Tuning a nanobody against a bacterial carbonic anhydrase/acetyltransferase

The target is a bacterial protein annotated as a carbonic anhydrase/acetyltransferase, and the sequence here may be one domain of it. The site spans loops, strands and a helical stretch, mixing hydrophobic side chains with charged ones.

Target sequence: MENYYRVQIEPETRIAPNATVVGDVRLGKDVTVLFNATLRSEHGSRIVVGDRANVQENCCVHLNFGCTCTVGEGTIVGHGAILHGCTVGDNTLIGMGAIVMDDAVIGNNCMLAAGALIPRGMEVPDGMLAVGSPAKIRRPLTADEIEHIRVDAADYVMTGKELAENGIIYTGSNLPTDLMTIAIR

The binder is a nanobody, a single antibody domain of 122 residues with three variable loops, CDR1 to CDR3.

Starting sequence: EVQLVESGGGLVQPGGSLRLSCAASGFTFSDFLMSWVRQAPGKGLEWIGEIDTKGKTNYNPSLKSLVTISRDNSKNTLYLQMNSLRAEDTATYYCTAEQIDMYIGAAYEEYWGQGTTVTVSS

Predicted complex (target, then binder):
């Protein structure tokens, strides 16, 4: 029997009330999960979202049985992105509407342009920009681009705090334990 | 209308040098990362290198000793200097311009010129 009530959060984790988070999902400190995002694991699979990352509106994070999907610290998962069974490193920007397929590996300090499709098993080395559908590695990021990702991720942490202070989204400290769609233990 | 127009191609002897130009219009040139890409007959695209908005260059390691990219923002022109040319450098050379908007979810735009042909032959 599958136990979907395995979500692990921190007091500083922030989750929108209409997000769906079920299964073995681990959300780090200062993670922000925004409206209508869905993170669903099952059957021995796991989703891990590192500290200070954000999963923006309408994102879908899912995976096959027995796999792990990871999002590194300070990584930005842009509006409507789909992460399916992949590994994403730290301080990386997943552009809005991007699709990252099974077994893809996105390094640290990377950027995927809006709408990019990362095929199954594709590797994007640290510090690279990937564009297109199917994506190609276009060029290295500049130092300013890498720093901009860090600043944007920090801005999302601050936005998440503001939303929580205004009662718009939950924190790990005030999340109701009887929600059907946010399945904490 | 965005336009990128390459010029300076032609026939050159092995060992020779050539300078290509790319005249840009229809966008704010100084805001765009500019690059050169080439395609030899019957081959795929090969990235040569780029120059960012601050003038920093990065090159294809296999071509690094043979090429120099520069830009003149006052003339909206990108340049490619090629030295010690070989028959294998025969290709159509394309100018590209790109911008990524990190404030709009990494929205990306890219423009290509029509290309200029370089033939390296005795």
């Amino acid at each position: 029997m599958e136990n979907y009530y395995r979500v692990q959060i921190e007091p500083e984790t922030r989750i929108a009330p209409n997000a769906t988070v079920v299964g073995d999902v681990r959300l780090g400190k200062d993670v922000t999960v925004l409206f209508n995002a869905t993170l669903r694991s099952e059957h021995g699979s796991r989703i891990v979202v590192g500290d200070r990352a954000n999963v923006q509106e309408n994102c879908c994070v899912h995976l096959n049985f027995g796999c792990t999907c990871t999002v590194g610290e300070g990584t930005i998962v842009g509006h409507g992105a789909i992460l399916h069974g992949c590994t994403v490193g730290d301080n990386t920007l997943i552009g809005m509407g991007a699709i990252v397929m099974d077994d893809a590996v996105i390094g640290n300090n990377c950027m995927l342009a809006a709408g990019a499709l990362i095929p199954r098993g594709m590797e994007v080395p640290d510090g690279m920009l990937a564009v297109g559908s199917p994506a190609k590695i276009r060029r290295p990021l500049t130092a300013d681009e890498i720093e901009h990702i860090r600043v944007d991720a920090a801005d999302y942490v601050m936005t998440g705090k503001e939303l929580a202070e205004n009662g718009i989204i939950y924190t790990g400290s005030n999340l109701p334990t009887d929600l059907m769609t946010i399945a904490i233990r | 209308e965005v336009q990128l127009v390459e010029s300076g191609g032609g026939l050159v002897q092995p060992g020779g040098s050539l300078r290509l130009s790319c005249a840009a219009s229809g966008f704010t040139f100084s805001d765009f990362l500019m690059s050169w890409v080439r395609q030899a007959p019957g081959k795929g695209l090969e990235w040569i290198g780029e120059i960012d908005t601050k003038g920093k260059t990065n090159y294809n390691p296999s071509l690094k000793s043979l090429v120099t990219i520069s830009r003149d923002n006052s003339k909206n022109t990108l340049y490619l200097q090629m030295n010690s040319l070989r028959a294998e450098d025969t290709a159509t050379y394309y100018c590209t311009a790109e911008q990524i908007d990190m404030y709009i979810g990494a929205a990306y735009e890219e423009y290509w010129g029509q290309g200029t042909t370089v033939t390296v032959s005795s």

Residues are numbered sequentially along each chain, not by an antibody scheme. All structures here are computed, and each swap's effect is inferred from the modelled interface rather than measured. Every candidate is made from, and compared with, the running best, initially the starting design.

What happens with Ser35Gln in CDR1, where the serine has no steady contact with the target?

Prediction: Expected affinity stays about the same. Glutamine finds no lasting partner either, although binder Ile100 picks up target Ala113. Serine stays.

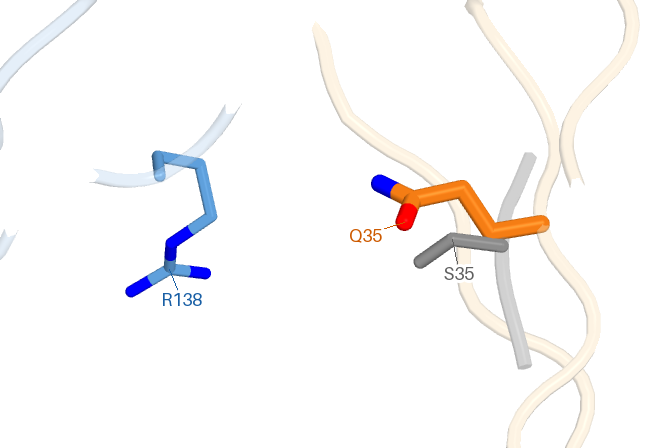
Ser35Gln near target Arg138, with the old side chain gray, the new one orange and the target blue. Throughout, dashed lines are the polar contacts of just the one model drawn; some don't hold up in repeat predictions, and the text doesn't count them.

Binder Ala106, in CDR3, rests against target Met111 and Ala113 and shares a backbone hydrogen bond with Ala114. How does Ala106Pro fare?

Prediction: The two designs are roughly level in silico, and alanine is retained. Proline preserves the backbone bond and touches target Leu93 and Met111, while binder Leu33 and Tyr108 lose some packing. The changes may simply balance.

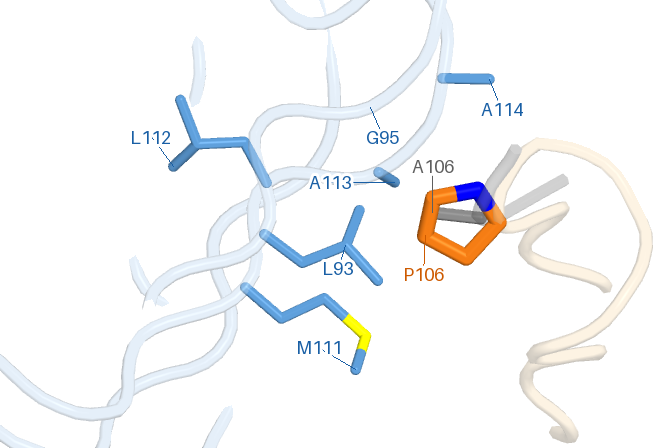
Ala106Pro among target Leu93, Met111, Ala113 and Ala114.

What about Met102Leu, replacing a CDR3 methionine that lies against target Met111, Glu145, His148 and Ile149?

Prediction: Predicted affinity rises, and this candidate becomes the running best. Leucine keeps only target Met111 and His148 as packing partners, so broader packing is not the explanation. A less flexible hydrophobic side chain may settle more readily here.

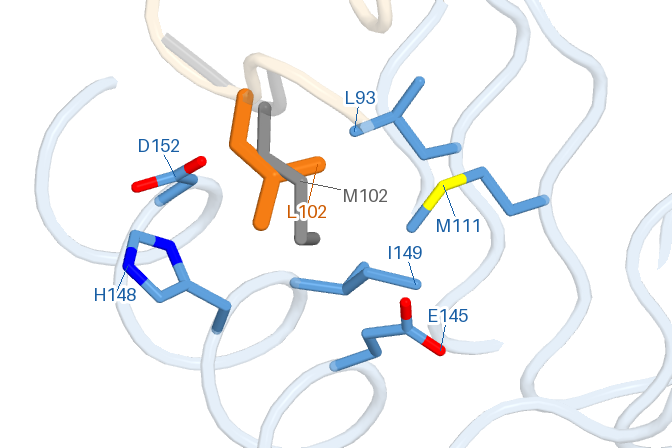
Met102Leu with target Met111, Glu145, His148 and Ile149.

In CDR3, Tyr108 covers target Ala113 and Val131 and hydrogen-bonds to Arg138. What does Tyr108Lys do?

Prediction: This is expected to be a far weaker binder, and it is dropped. The complex can no longer be modelled reliably, so its contacts are unknown. Plausibly, removing the ring uncovers a hydrophobic patch while the new positive charge repels target Arg138.

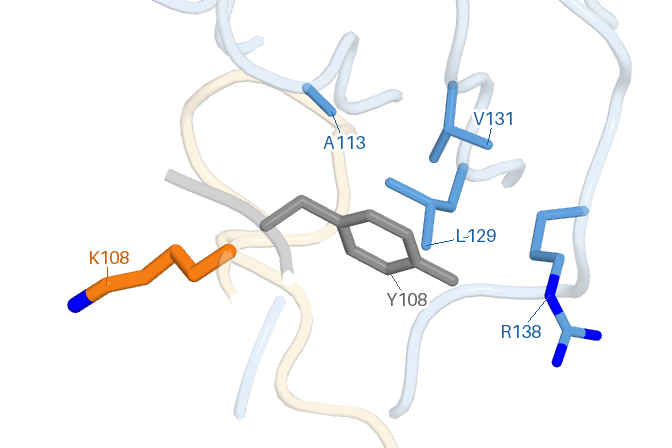
Tyr108Lys laid onto the earlier design's pose, with target Ala113, Val131 and Arg138.

Binder Gly105, also in CDR3, makes a backbone-to-backbone hydrogen bond with target Met96. What follows from Gly105Trp?

Prediction: The candidate underperforms in silico, so glycine stays. Tryptophan keeps that bond, hydrogen-bonds to target His79 and touches a broad patch including Ile76, Leu93 and Tyr156. These contacts do not explain the loss, though fitting in a large, rigid ring may strain the loop.

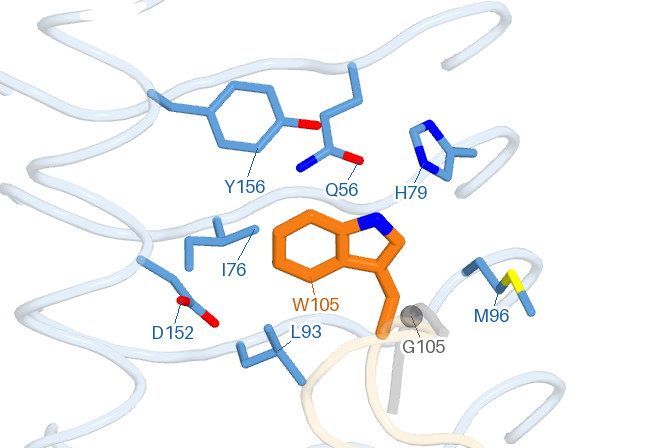
Gly105Trp among target Ile76, His79, Leu93, Met96 and Tyr156.

CDR3's Glu98 forms salt bridges with target Arg138 and Arg139 and leans on the latter. Does shortening it with Glu98Asp matter?

Prediction: Predicted affinity rises sharply, giving a new running best. Aspartate has the same partners, so the contacts alone cannot account for the gain. With one methylene fewer, it may hold its charge at a more comfortable distance from the arginines.

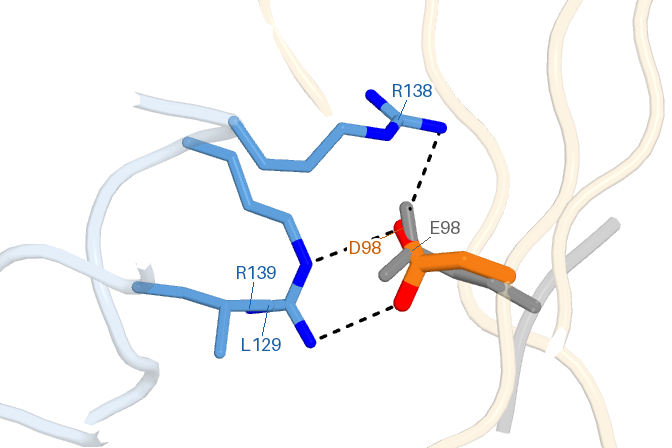
Glu98Asp beside target Leu129, Arg138 and Arg139.

How does Tyr108Glu do, putting an acid in place of the binder ring that meets target Ala113, Val131 and Arg138?

Prediction: The swap is predicted to diminish binding and is not kept. Glutamate has a hydrogen bond to target Arg138 involving the backbone, but none of the ring's packing. Nearby contacts shuffle, with binder Thr96 and Asp98 both letting go of that arginine. Since either charge does poorly, the hydrophobic ring is probably what counts.

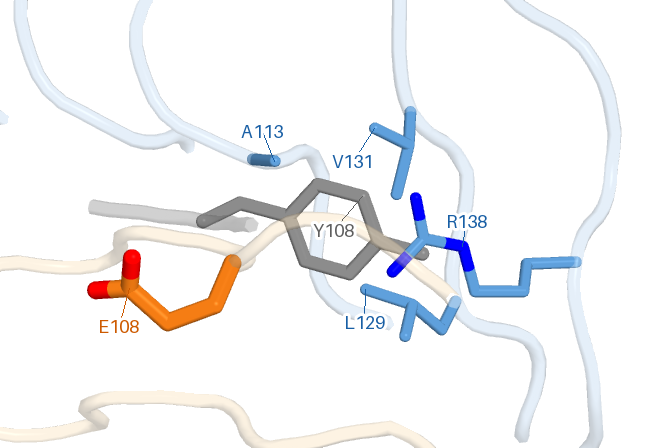
Tyr108Glu with target Ala113, Leu129, Val131 and Arg138.

Binder Ser35 now just grazes target Arg138. What if Ser35Gly removes its side chain?

Prediction: Modelled affinity hardly moves, and serine remains. Glycine has no steady target contact, and binder Leu102 loses a backbone hydrogen bond to target His148. Position 35 appears to contribute little.

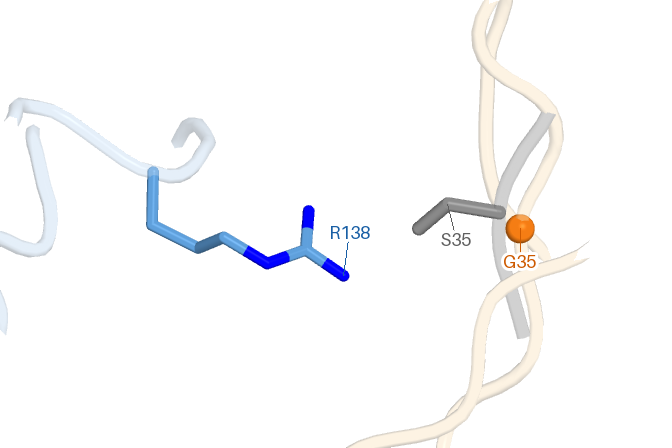
Ser35Gly near target Arg138.

Near the end of CDR3, Glu110 forms a salt bridge with target Arg138. What is the effect of Glu110Arg?

Prediction: Computed affinity falls steeply, so glutamate stays. No trustworthy arrangement of the complex emerges. The likely cause is that an attractive pair has become two neighbouring positive charges.

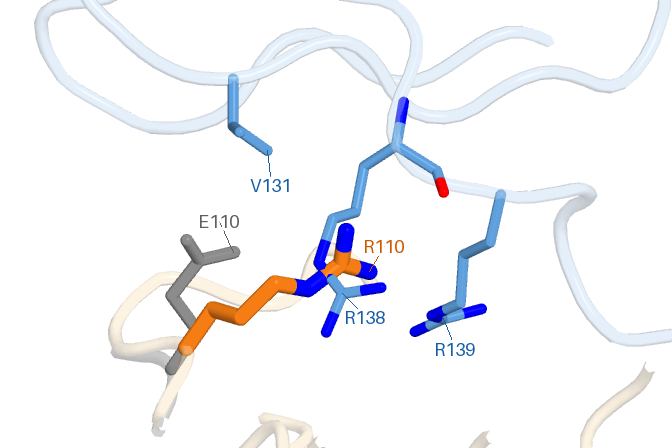
Glu110Arg laid onto the earlier design's pose, with target Val131, Arg138 and Arg139.

Binder Leu102 touches target Met111 and His148, with a backbone hydrogen bond to the histidine. How does its isomer compare in Leu102Ile?

Prediction: It is expected to bind about as well, and leucine is kept. Isoleucine reaches target Leu93 and Asp152 in addition to Met111 and His148, but lacks the hydrogen bond. This spot seems to accept either branching pattern.

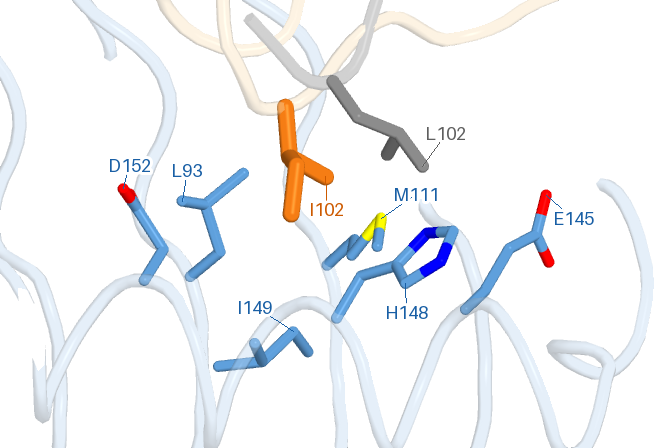
Leu102Ile among target Leu93, Met111, His148 and Asp152.

What comes of Asp98Arg, at the binder aspartate paired with target Arg138 and Arg139?

Prediction: The candidate underperforms by a wide margin in silico and is set aside. Its placement on the target is too uncertain to read contacts from. A long, positive side chain facing two arginines probably brings both repulsion and crowding.

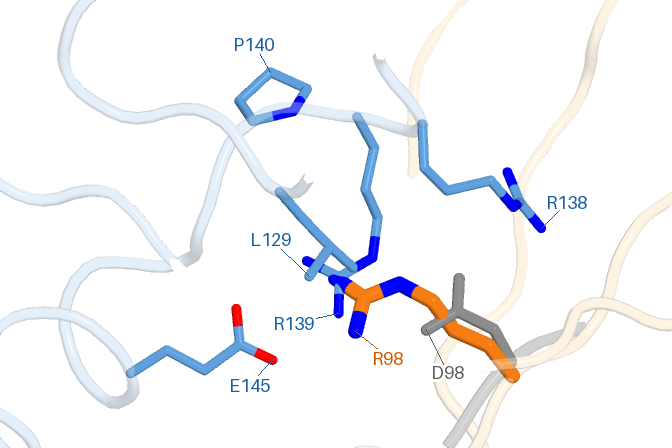
Asp98Arg laid onto the earlier design's pose, with target Arg138, Arg139 and Glu145.

Leu102Phe puts an aromatic ring where the binder's leucine meets target Met111 and His148. What changes?

Prediction: Computed affinity is essentially unchanged, and the running best stands. Phenylalanine keeps both partners and adds target Glu145, suggesting there is room for different hydrophobic shapes.

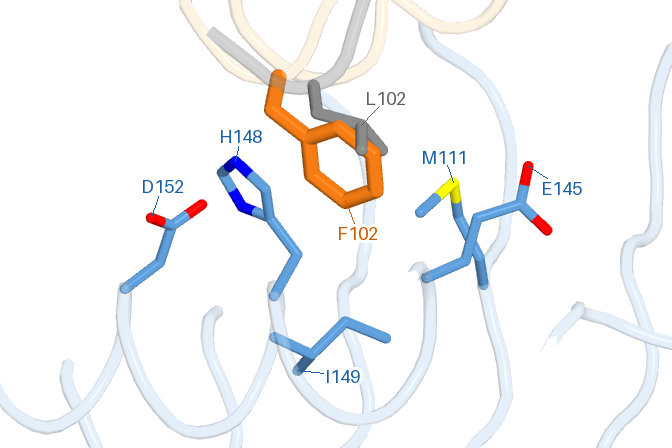
Leu102Phe with target Met111, Glu145 and His148.

Over in CDR2, Glu50 only brushes target Arg139, Pro140 and Thr142. How does Glu50Tyr turn out?

Prediction: The swap is predicted to boost binding and joins the running best. Tyrosine lies against all three residues and hydrogen-bonds to the backbone of target Leu141. That closer fit apparently outweighs losses elsewhere, including the bonds from binder Thr96 and Asp98 to target Arg138.

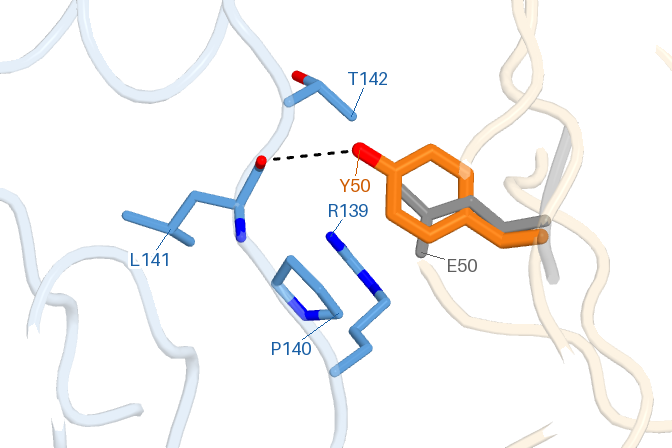
Glu50Tyr along target Arg139, Pro140, Leu141 and Thr142.

CDR1's Leu33 rests on target Arg139. What does Leu33His bring?

Prediction: Predicted affinity falls, and leucine stays. Histidine forms a hydrogen bond with target Glu145 but gives up the contact with Arg139. A polar bond, which must compete with water, may be a poor trade for covering the arginine's hydrocarbon stem.

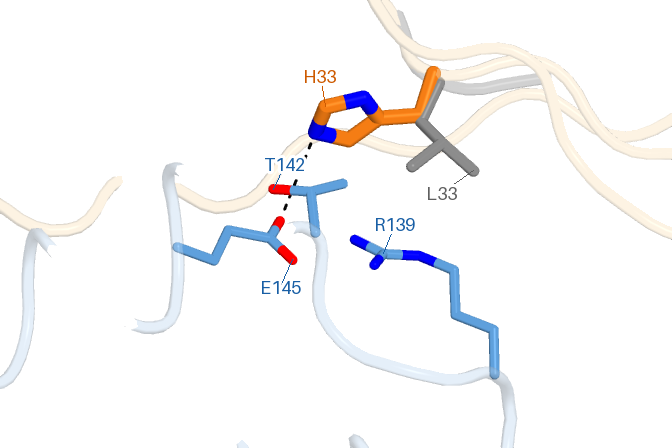
Leu33His near target Arg139, Thr142 and Glu145.

And Asn58Met, at a CDR2 position in glancing contact with target Pro140?

Prediction: The candidate performs about equally in silico and is not carried forward. Methionine does settle against the proline, but the contact may be too peripheral to matter.

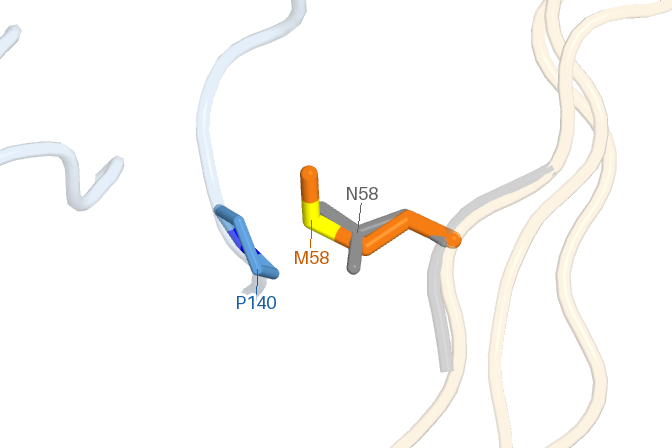
Asn58Met beside target Pro140.

With Tyr50 in the binder, its Leu102 touches target Met111, Glu145 and His148. How does Leu102Phe fare in this setting?

Prediction: Expected affinity again holds steady, so leucine remains. The ring adds target Leu93, while binder Ala106 slips off target Ala113, perhaps an even exchange.

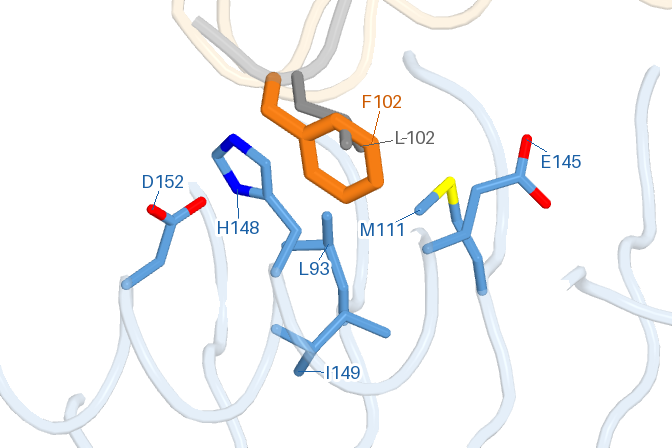
Leu102Phe among target Leu93, Met111, Glu145 and His148.

What about Gly105Met, at the binder glycine whose backbone pairs with target Met96?

Prediction: Modelled binding is about the same, and glycine is retained. Methionine preserves the backbone bond and spreads over target residues including Ile76, Leu93 and Tyr156. Its flexibility may let it fit more easily than tryptophan, but the added contact brings no evident benefit.

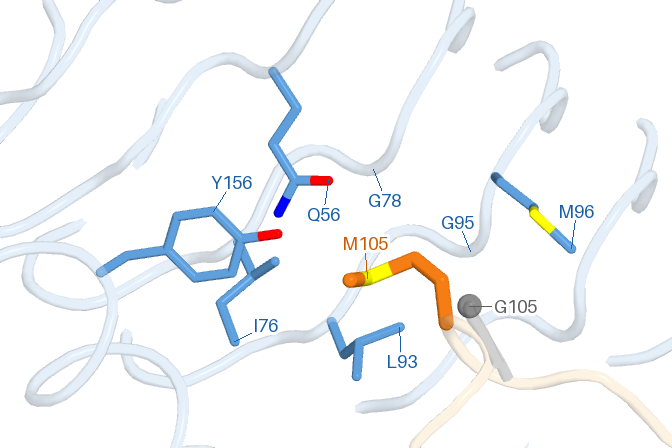
Gly105Met among target Ile76, Leu93, Met96 and Tyr156.

Leu33Lys places a charge where the binder's leucine lies against target Arg139. What is the result?

Prediction: This is expected to be a weaker binder, and it is dropped. Lysine touches target Arg139 and Thr142 and forms a salt bridge with Glu145, but its charge sits close to the arginine's. Repulsion may outweigh the bridge, and both swaps here suggest a preference for a nonpolar side chain.

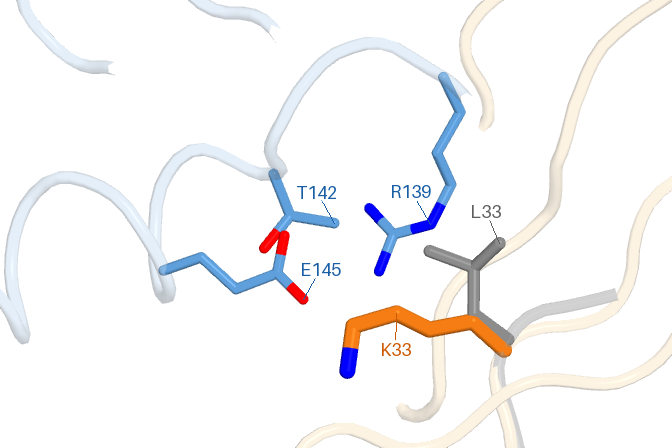
Leu33Lys near target Arg139, Thr142 and Glu145.

The best design overall is Glu50Tyr + Glu98Asp + Met102Leu. It far outperforms the starting design in silico, and its interface is modelled with confidence.

Final sequence: EVQLVESGGGLVQPGGSLRLSCAASGFTFSDFLMSWVRQAPGKGLEWIGYIDTKGKTNYNPSLKSLVTISRDNSKNTLYLQMNSLRAEDTATYYCTADQIDLYIGAAYEEYWGQGTTVTVSS

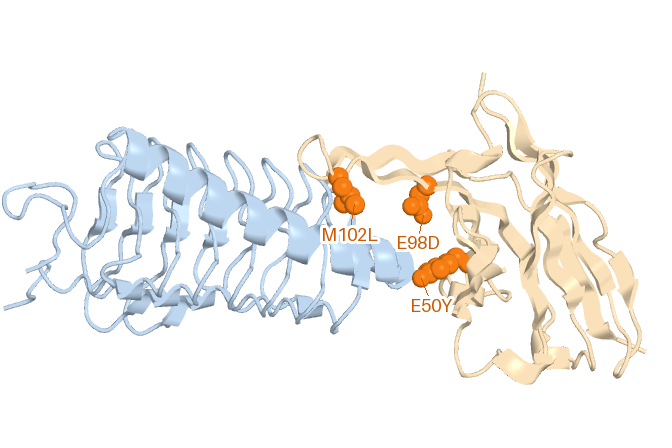
The final complex, with the target pale blue, the binder pale orange and the side chains from Glu50Tyr + Glu98Asp + Met102Leu as orange spheres.

So what does this target want? The predictions favor acids facing its arginine pair: binder Asp98 against target Arg139, where the shorter acid is much preferred, and binder Glu110 against target Arg138. Around these they favor uncharged packing, with binder Leu33 on target Arg139, binder Tyr50 along the target's Arg139 to Thr142 stretch, and binder Tyr108 over target Ala113, Leu129 and Val131. The binder's framework Trp47 and Trp112 also meet the arginines, and its Lys54 pairs with target Asp144, though no swap tests these.

Binder position 102 suits a hydrophobic side chain, with leucine ahead of methionine and about level with isoleucine and phenylalanine. At binder positions 105 and 106, small residues are enough to supply the backbone hydrogen bonds. The predictions argue against positive charge near the target's arginines, polar replacements for binder Leu33, trading the ring at 108 for a charge, and tryptophan at 105, however much surface it touches.